# Mutating a minibinder against bacterial FlbD

The target was the bacterial flagellar protein FlbD: MIALTRLNGTKYYLNADLIVTVEGTPDTVISLTNGTKFVVKDRPEEVVHLIIEYQKLVHNTAKELVRGE

The starting design was a 77-residue minibinder: SNKRRSSLSRAFLRTTIRLARLIIRLAGGKADDDDDDDDDDDGIADRFEKNLEKAKKAVEKSKSKTAKEGYEWLASL

Co-folded model of the target and the binder:
Amino acid sequence: MIALTRLNGTKYYLNADLIVTVEGTPDTVISLTNGTKFVVKDRPEEVVHLIIEYQKLVHNTAKELVRGE
Amino acid sequence: SNKRRSSLSRAFLRTTIRLARLIIRLAGGKADDDDDDDDDDDGIADRFEKNLEKAKKAVEKSKSKTAKEGYEWLASL
Repeated sequence: MIALTRLNGTKYYLNADLIVTVEGTPDTVISLTNGTKFVVKDRPEEVVHLIIEYQKLVHNTAKELVRGE
Repeated sequence: SNKRRSSLSRAFLRTTIRLARLIIRLAGGKADDDDDDDDDDDGIADRFEKNLEKAKKAVEKSKSKTAKEGYEWLASL
């Protein structure tokens, strides 16, 4: 899960695996695999950074589960 | 077990391809949506490599630290 900030300031928690595009013009628009789009305050670079850190966490967890083999 | 690579889910591999495309776009490159035909997953590793190479080219031209960081991590997989 990554935490994004809606335009009204509330948090939105999203499975980063679902994100297809992140576009900034000038608001950040996130498109999901199911075709849903929503707007957040986070800048596109910030959103992509959160996705990267999420994927690193997922990869490290998977690596630890199989490391003893 | 020698199944470290095979223990990664198809969903994880699919999300890394999507991340590569996000990196391409963040770096100012063009991610081709027509390459999103995912009905045949037999070539998922090849698809990952193709998107990784596109990301490399885009990141070389970009000033985005985030795009460069993302590419470097993907390349380390």

The site combined a helical face of FlbD, running from Pro44 to His59, with a neighbouring stretch from Asp17 to Glu23 that included a short strand. The binder's first helix lay across both, while its third helix met the helical face.

All structures and binding effects described here were computed, and none were measured. Each round mutated the best design so far, called the incumbent, and was judged against it.

## Round 1: T16N

T16N was predicted to leave binding about the same. The binder's Thr16, in the first helix, had no stable contact with FlbD, and the slightly longer asparagine only grazed the target's Gln55. The starting design remained the incumbent.

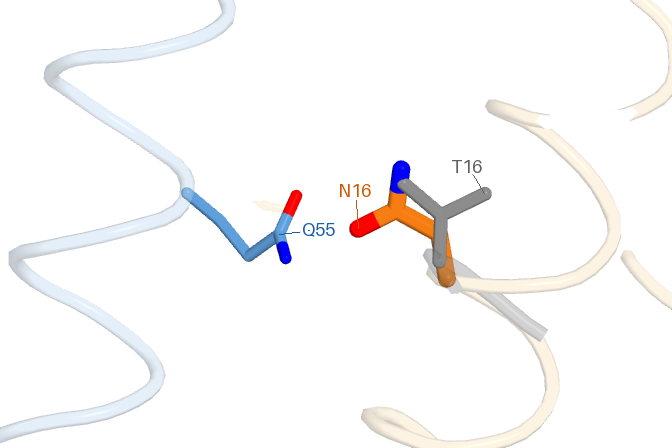
T16N beside the target's Gln55, with the old side chain gray, the new one orange and target residues blue. In every panel, a dashed line is a polar contact in that particular model; only those that persist from model to model count as bonds in the text.

## Round 2: L26K

L26K was predicted to diminish binding sharply and was discarded. In the first helix, Leu26 had rested against the target's Pro44, Glu45 and Val48. Lysine formed a salt bridge with Glu45 but lost Pro44, suggesting that a charge pair could not replace leucine's hydrophobic fit.

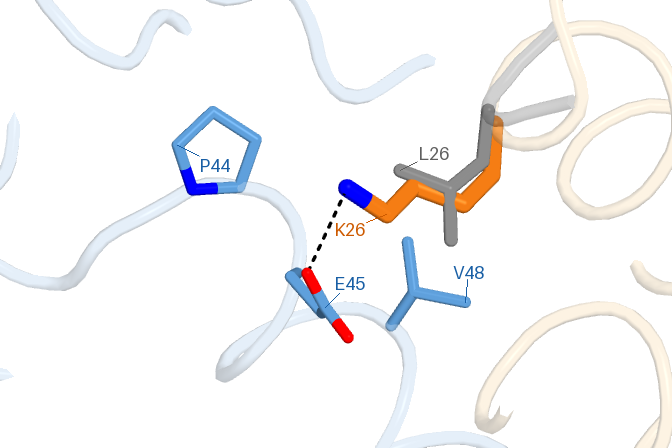
L26K with the target's Pro44, Glu45 and Val48.

## Round 3: S7K, L19W and W73L

These mutations were predicted to diminish binding greatly and were dropped. The variant could not be placed reliably on FlbD. The binder's loop residue Ser7 had been free of the target, but Leu19 had covered FlbD's Ile51, Ile52 and Gln55, and Trp73 its Gln55, Lys56 and His59. Crowding at one position or lost coverage at the other could have been responsible.

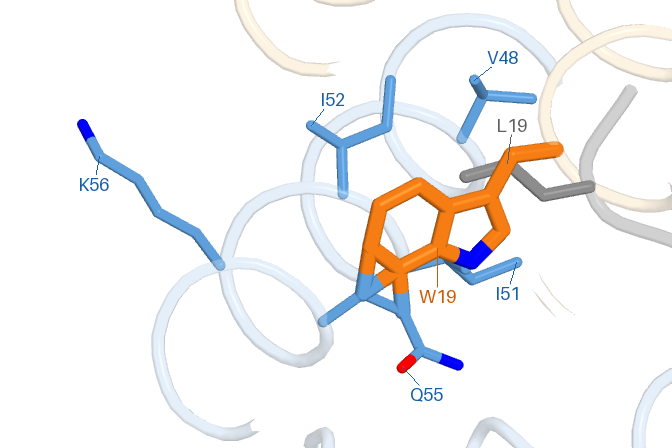
L19W among the target's Val48, Ile51, Ile52, Gln55 and Lys56.

## Round 4: L8E, R18Q and L22I

Predicted binding hardly moved with this trio, so the incumbent stayed. The binder's Glu8 lost leucine's glancing loop contacts, and Gln18 lost arginine's hydrogen bond to the backbone of FlbD's Asp17. Ile22 met the target's Ile19, Val20 and Val48, where leucine had met Thr21 and Val22. Gains and losses may have cancelled.

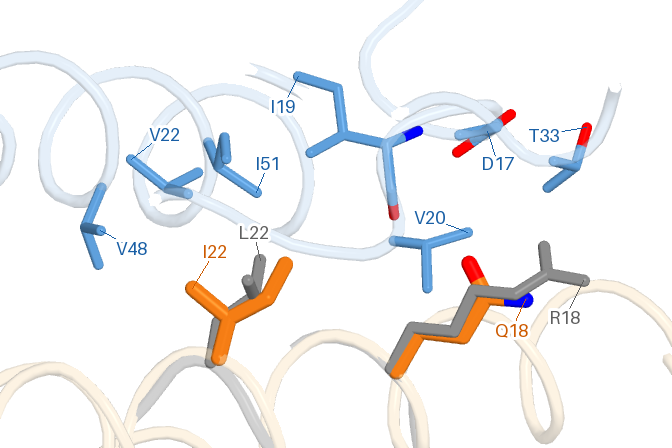
L22I and R18Q near the target's Asp17, Ile19, Val20, Val22 and Val48.

## Round 5: L8F

L8F was predicted to make little difference to binding and was not kept. The loop's leucine had brushed the target's His59 and Ala62, whereas phenylalanine settled against His59. Meanwhile the binder's Phe12 lost the target's Val58, perhaps offsetting the new contact.

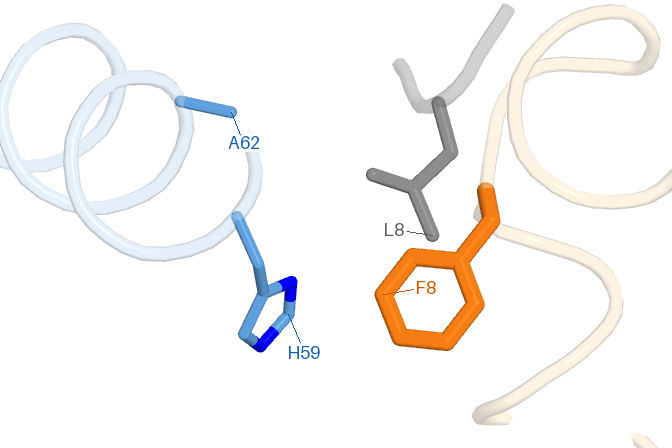
L8F near the target's His59 and Ala62.

## Round 6: L22N

L22N was predicted to boost binding, and this variant became the incumbent. Asparagine kept leucine's contacts with the target's Thr21 and Val22 and added hydrogen bonds to the backbone of Val20 and Val22. A strand's exposed backbone offers donors and acceptors that an amide can pair with and a hydrocarbon cannot, which probably explained the gain.

Nearby, the binder's Arg18 and Arg25 came to rest against FlbD's Val20 and Thr21, respectively. In the third helix, Thr66 gained a hydrogen bond to the target's Glu45.

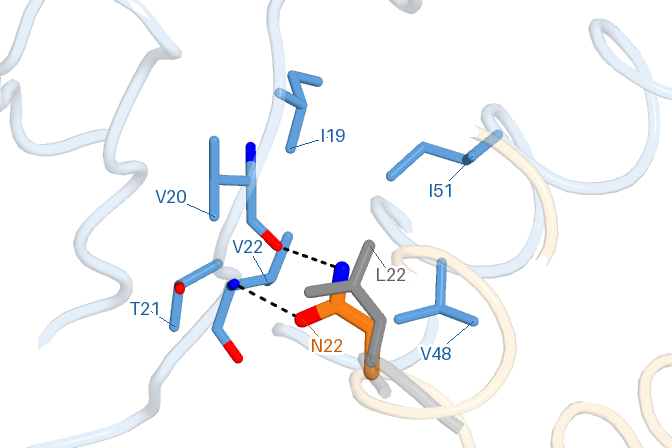
L22N beside the target's Val20, Thr21 and Val22.

## Round 7: R18K, R25K and L77T

Together, these were predicted to diminish binding, and none was carried forward. The binder's Lys18 only skimmed the target's Val20, and Lys25 exchanged arginine's contact with Thr21 for a salt bridge to Glu23. At the binder's C terminus, threonine kept little of leucine's contact with FlbD's His59. Looser packing was a plausible cause, though no single mutation could be blamed.

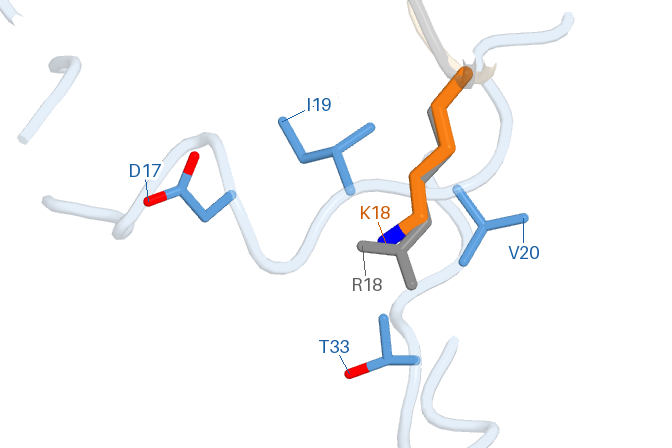
R18K near the target's Asp17, Ile19, Val20 and Thr33.

## Round 8: W73F

With W73F, predicted binding was essentially unchanged, as was the incumbent. Phenylalanine in the third helix lay against the target's Gln55, Lys56 and His59, as tryptophan had. A smaller aromatic ring apparently sufficed, even though the binder's Thr66 lost its hold on FlbD's Glu45.

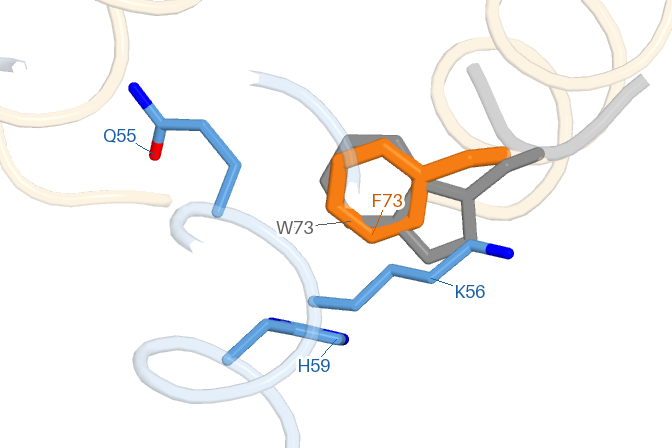
W73F against the target's Gln55, Lys56 and His59.

## Round 9: T66Y

T66Y was predicted to diminish binding and was set aside. The binder's Thr66 had hydrogen-bonded to the target's Glu45 while fitting against Val48 and His49. Tyrosine still touched Glu45 and His49 but lost the hydrogen bond and Val48. Both residues carry a hydroxyl, but tyrosine's sits beyond a bulky ring, probably too far out for this spot.

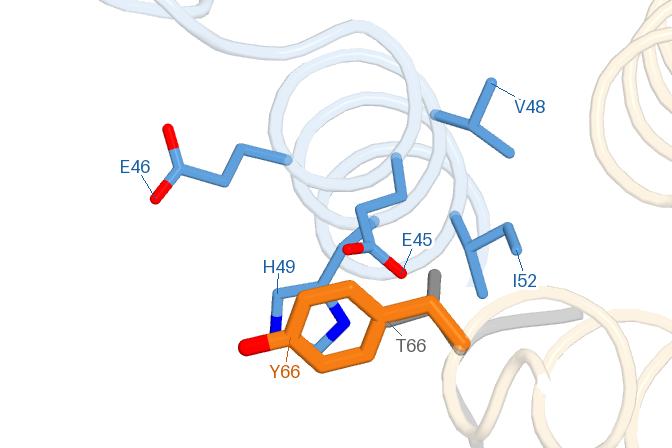
T66Y with the target's Glu45, Val48 and His49.

## Round 10: T15A, D37P and E72D

This combination was predicted to have no appreciable effect on binding and was not adopted. The binder's Thr15 touched the target's Asp17 and Gln55 only lightly in this incumbent, and alanine did likewise. Binder positions 37, in a loop, and 72, in the third helix, had no lasting contact with FlbD before or after.

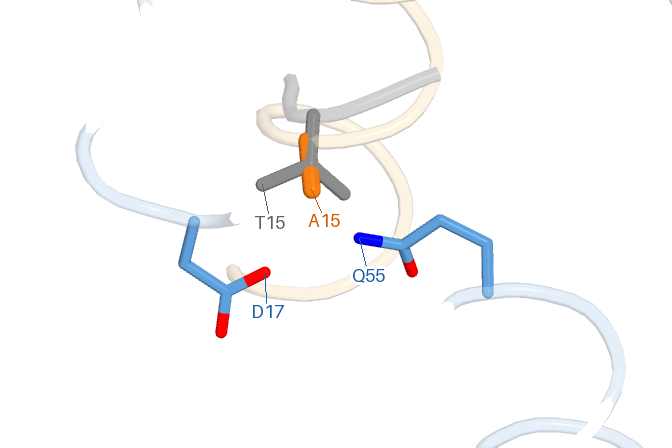
T15A near the target's Asp17 and Gln55.

## Round 11: F12W, T16P and L26K

The prediction was that these would diminish binding severely, so the incumbent stood. No trustworthy bound arrangement emerged. The binder's Phe12 had lain against the target's Val58 and His59, Thr16 had grazed Gln55, and Leu26 had covered Pro44, Glu45 and Val48. L26K had already been costly alone, and proline may also have disrupted the first helix, since it lacks a backbone hydrogen-bond donor.

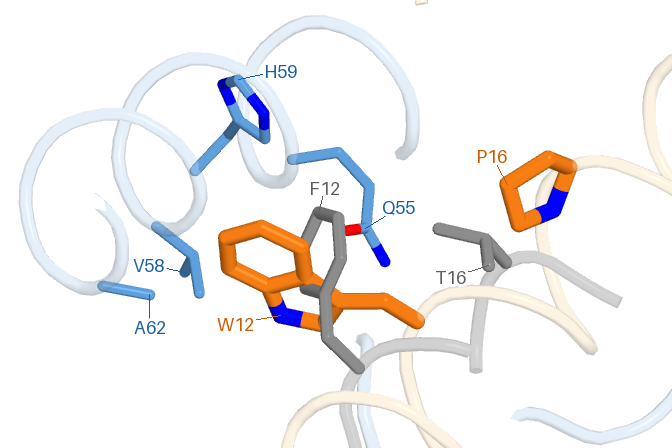
F12W and T16P near the target's Gln55, Val58, His59 and Ala62.

## Round 12: S1R, G70A and W73Y

This set was predicted to diminish binding and was rejected. The binder's first residue stayed clear of FlbD. In the third helix, Ala70 pressed against the target's Ile52, which glycine had only brushed, and Tyr73 gained Ile52 but lost His59. The binder's Thr66 also lost its hydrogen bond to FlbD's Glu45. The added methyl or hydroxyl may have unsettled the helix's fit.

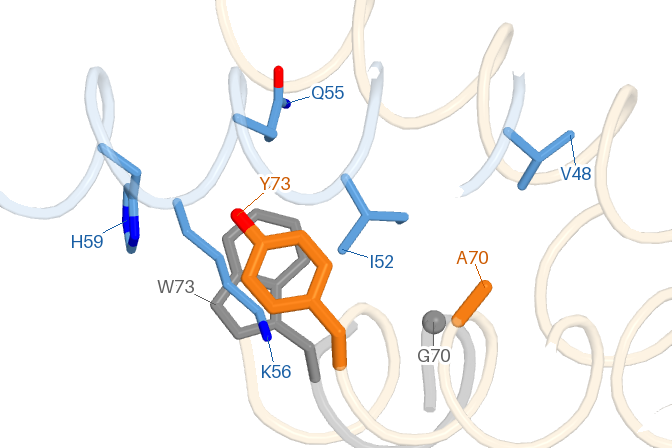
W73Y and G70A with the target's Ile52, Gln55, Lys56 and His59.

## Round 13: K3S, N22L and W73Y

These mutations, too, were predicted to diminish binding and were left behind. The binder's loop position 3 did not engage FlbD with either residue. Restoring Leu22 removed the hydrogen bonds to the target's strand, undoing the gain of round 6 and probably contributing to the decline. Tyr73 bonded to the backbone of the target's Gln55 but again lost His59.

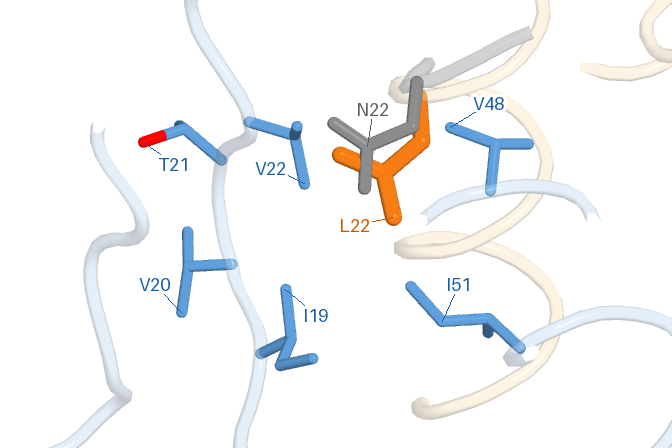
N22L beside the target's Val20, Thr21 and Val22.

## Round 14: R25Q

R25Q was predicted to diminish binding, so arginine was retained. The binder's Arg25 had lain against the target's Thr21, whereas glutamine made only faint contact with Val22 and Glu23. Arginine's reach probably mattered, and its positive charge may have helped near the acidic Glu23.

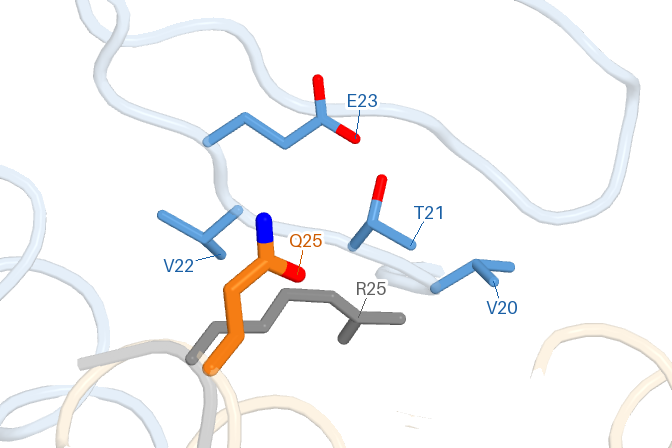
R25Q near the target's Val20, Thr21, Val22 and Glu23.

## Round 15: L26F

L26F was predicted to diminish binding markedly and was not retained. Phenylalanine kept leucine's contacts with the target's Pro44 and Glu45 but lost Val48, and the binder's Leu19 slipped from FlbD's Gln55. Taken with L26K, this suggested that the position needed leucine's branched shape as well as its hydrophobicity.

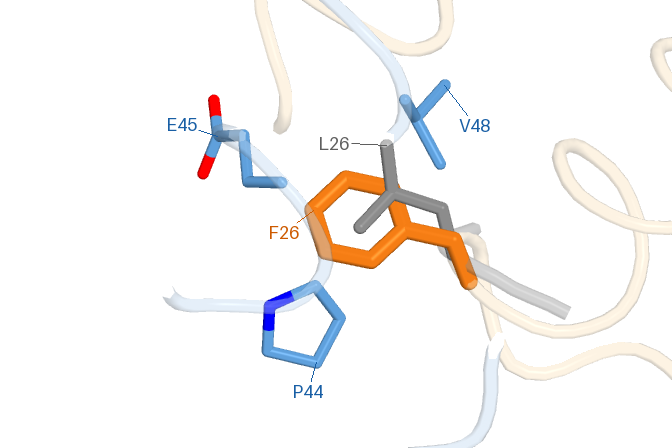
L26F with the target's Pro44, Glu45 and Val48.

## Round 16: R18A, L19K and E69A

Here the mutations were predicted to diminish binding steeply, and the incumbent held. The bound arrangement was too uncertain to yield contacts. In the incumbent, Arg18 lay against the target's Val20, Leu19 against Ile51, Ile52 and Gln55, and Glu69 between Glu53 and Lys56. Placing lysine's charge against isoleucines was a likely problem, although it was not tested alone.

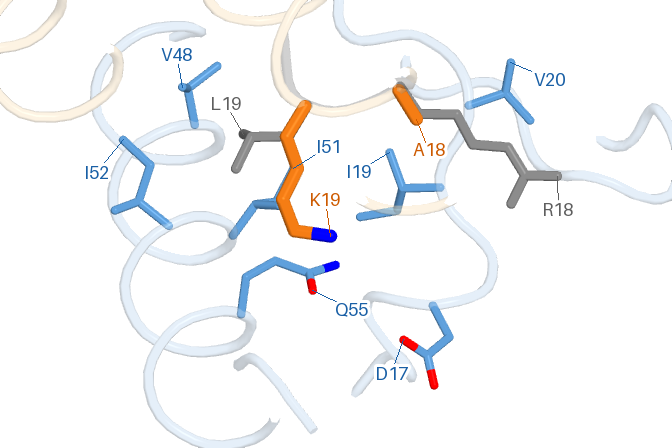
L19K and R18A, laid onto the incumbent's pose, near the target's Asp17, Val20, Ile51, Ile52 and Gln55.

## Round 17: R5W, R18K and E69K

These mutations were predicted to boost binding greatly, and all three passed into the new incumbent. The binder's loop position 5 made no persistent contact with FlbD before or after. Lys18 kept arginine's contact with the target's Val20 and added a hydrogen bond to the backbone of Asp17. In the third helix, Glu69 had formed a salt bridge with the target's Lys56 but sat near the like-charged Glu53, and lysine engaged neither.

The binder's Phe12 and Thr15 also settled against FlbD's Gln55, and Thr15 hydrogen-bonded to Asp17. Relief of charge repulsion and a better-seated first helix may both have helped. No mutation could be credited individually, and R18K had also appeared in the less favorable variant of round 7.

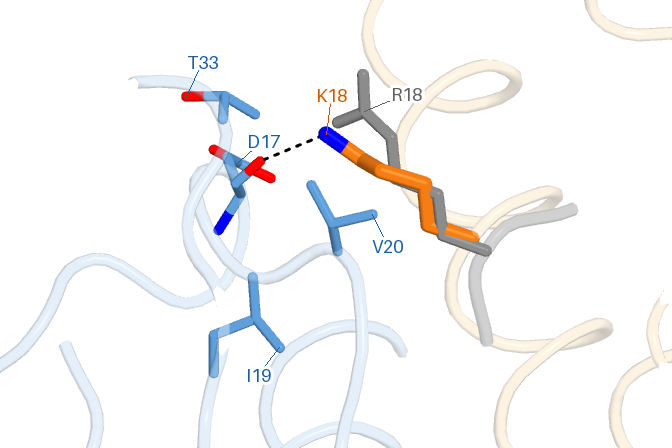
R18K near the target's Asp17, Ile19, Val20 and Thr33.

## Round 18: A58I

A58I was predicted to diminish binding and was discarded. This position in the binder's second helix did not engage FlbD with either side chain, so direct contacts did not explain the result. The binder's Phe12 lost packing against the target's Gln55, and Lys18 lost its bond to Asp17, perhaps because the extra bulk shifted the binder's helices.

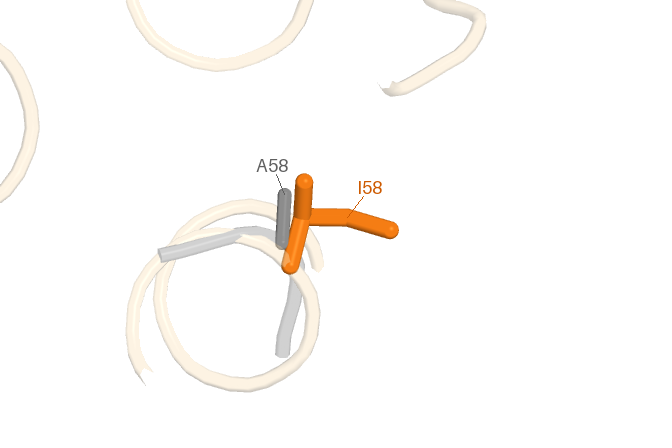
A58I, with no target residue close enough to be drawn.

## Round 19: F12H

F12H was predicted to diminish binding substantially, leaving the incumbent in place. The binder's Phe12 had covered the target's Gln55, Val58 and His59, with its backbone hydrogen-bonded to Gln55. Histidine kept only Val58, and the binder's Thr15 and Thr16 lost their bonds to FlbD's Asp17 and Gln55, respectively. The smaller, more polar ring apparently anchored this end of the helix poorly.

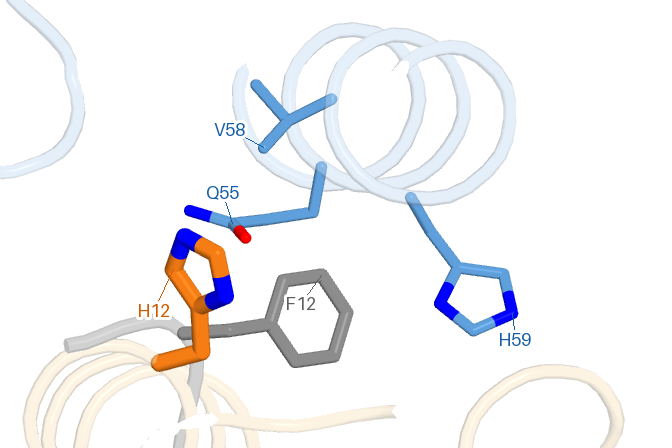
F12H with the target's Gln55, Val58 and His59.

## The final design

The best design came from round 17 and carried R5W, R18K, L22N and E69K. Its interface was modelled with confidence, and it was predicted to bind far better than the starting design.

Its sequence was: SNKRWSSLSRAFLRTTIKLARNIIRLAGGKADDDDDDDDDDDGIADRFEKNLEKAKKAVEKSKSKTAKKGYEWLASL

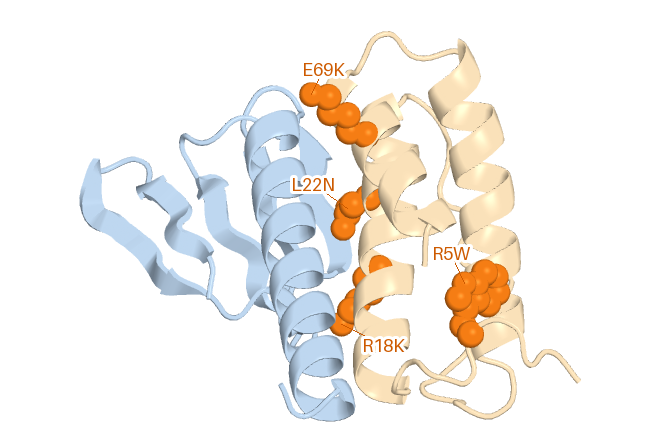
The final complex, with the target pale blue, the binder pale orange and side chains that differ from the start as orange spheres.

## What FlbD wants from a binder

On FlbD's helical face, the predictions favored well-fitted hydrophobic side chains: the binder's Phe12 against the target's Gln55, Val58 and His59, and Leu26 against Pro44, Glu45 and Val48. Leu19, over the target's Ile51 and Ile52, also looked important, though it was only changed in combination. Binder position 73 accepted tryptophan or phenylalanine, and position 66 suited a small threonine bonding to FlbD's Glu45.

Along the target's strand, they favored an asparagine at binder position 22 to pair with the backbone, supported by the long Arg25. Lys18 and Lys69, together with Trp5, were favored as a group.

The predictions argued against lysine or phenylalanine at binder position 26, histidine at 12, glutamine at 25, tyrosine at 66 and isoleucine at 58. Charge or bulk at 19 and tyrosine at 73 were suspect, on evidence from combined mutations only. A new salt bridge was not enough to improve predicted binding when close packing was lost.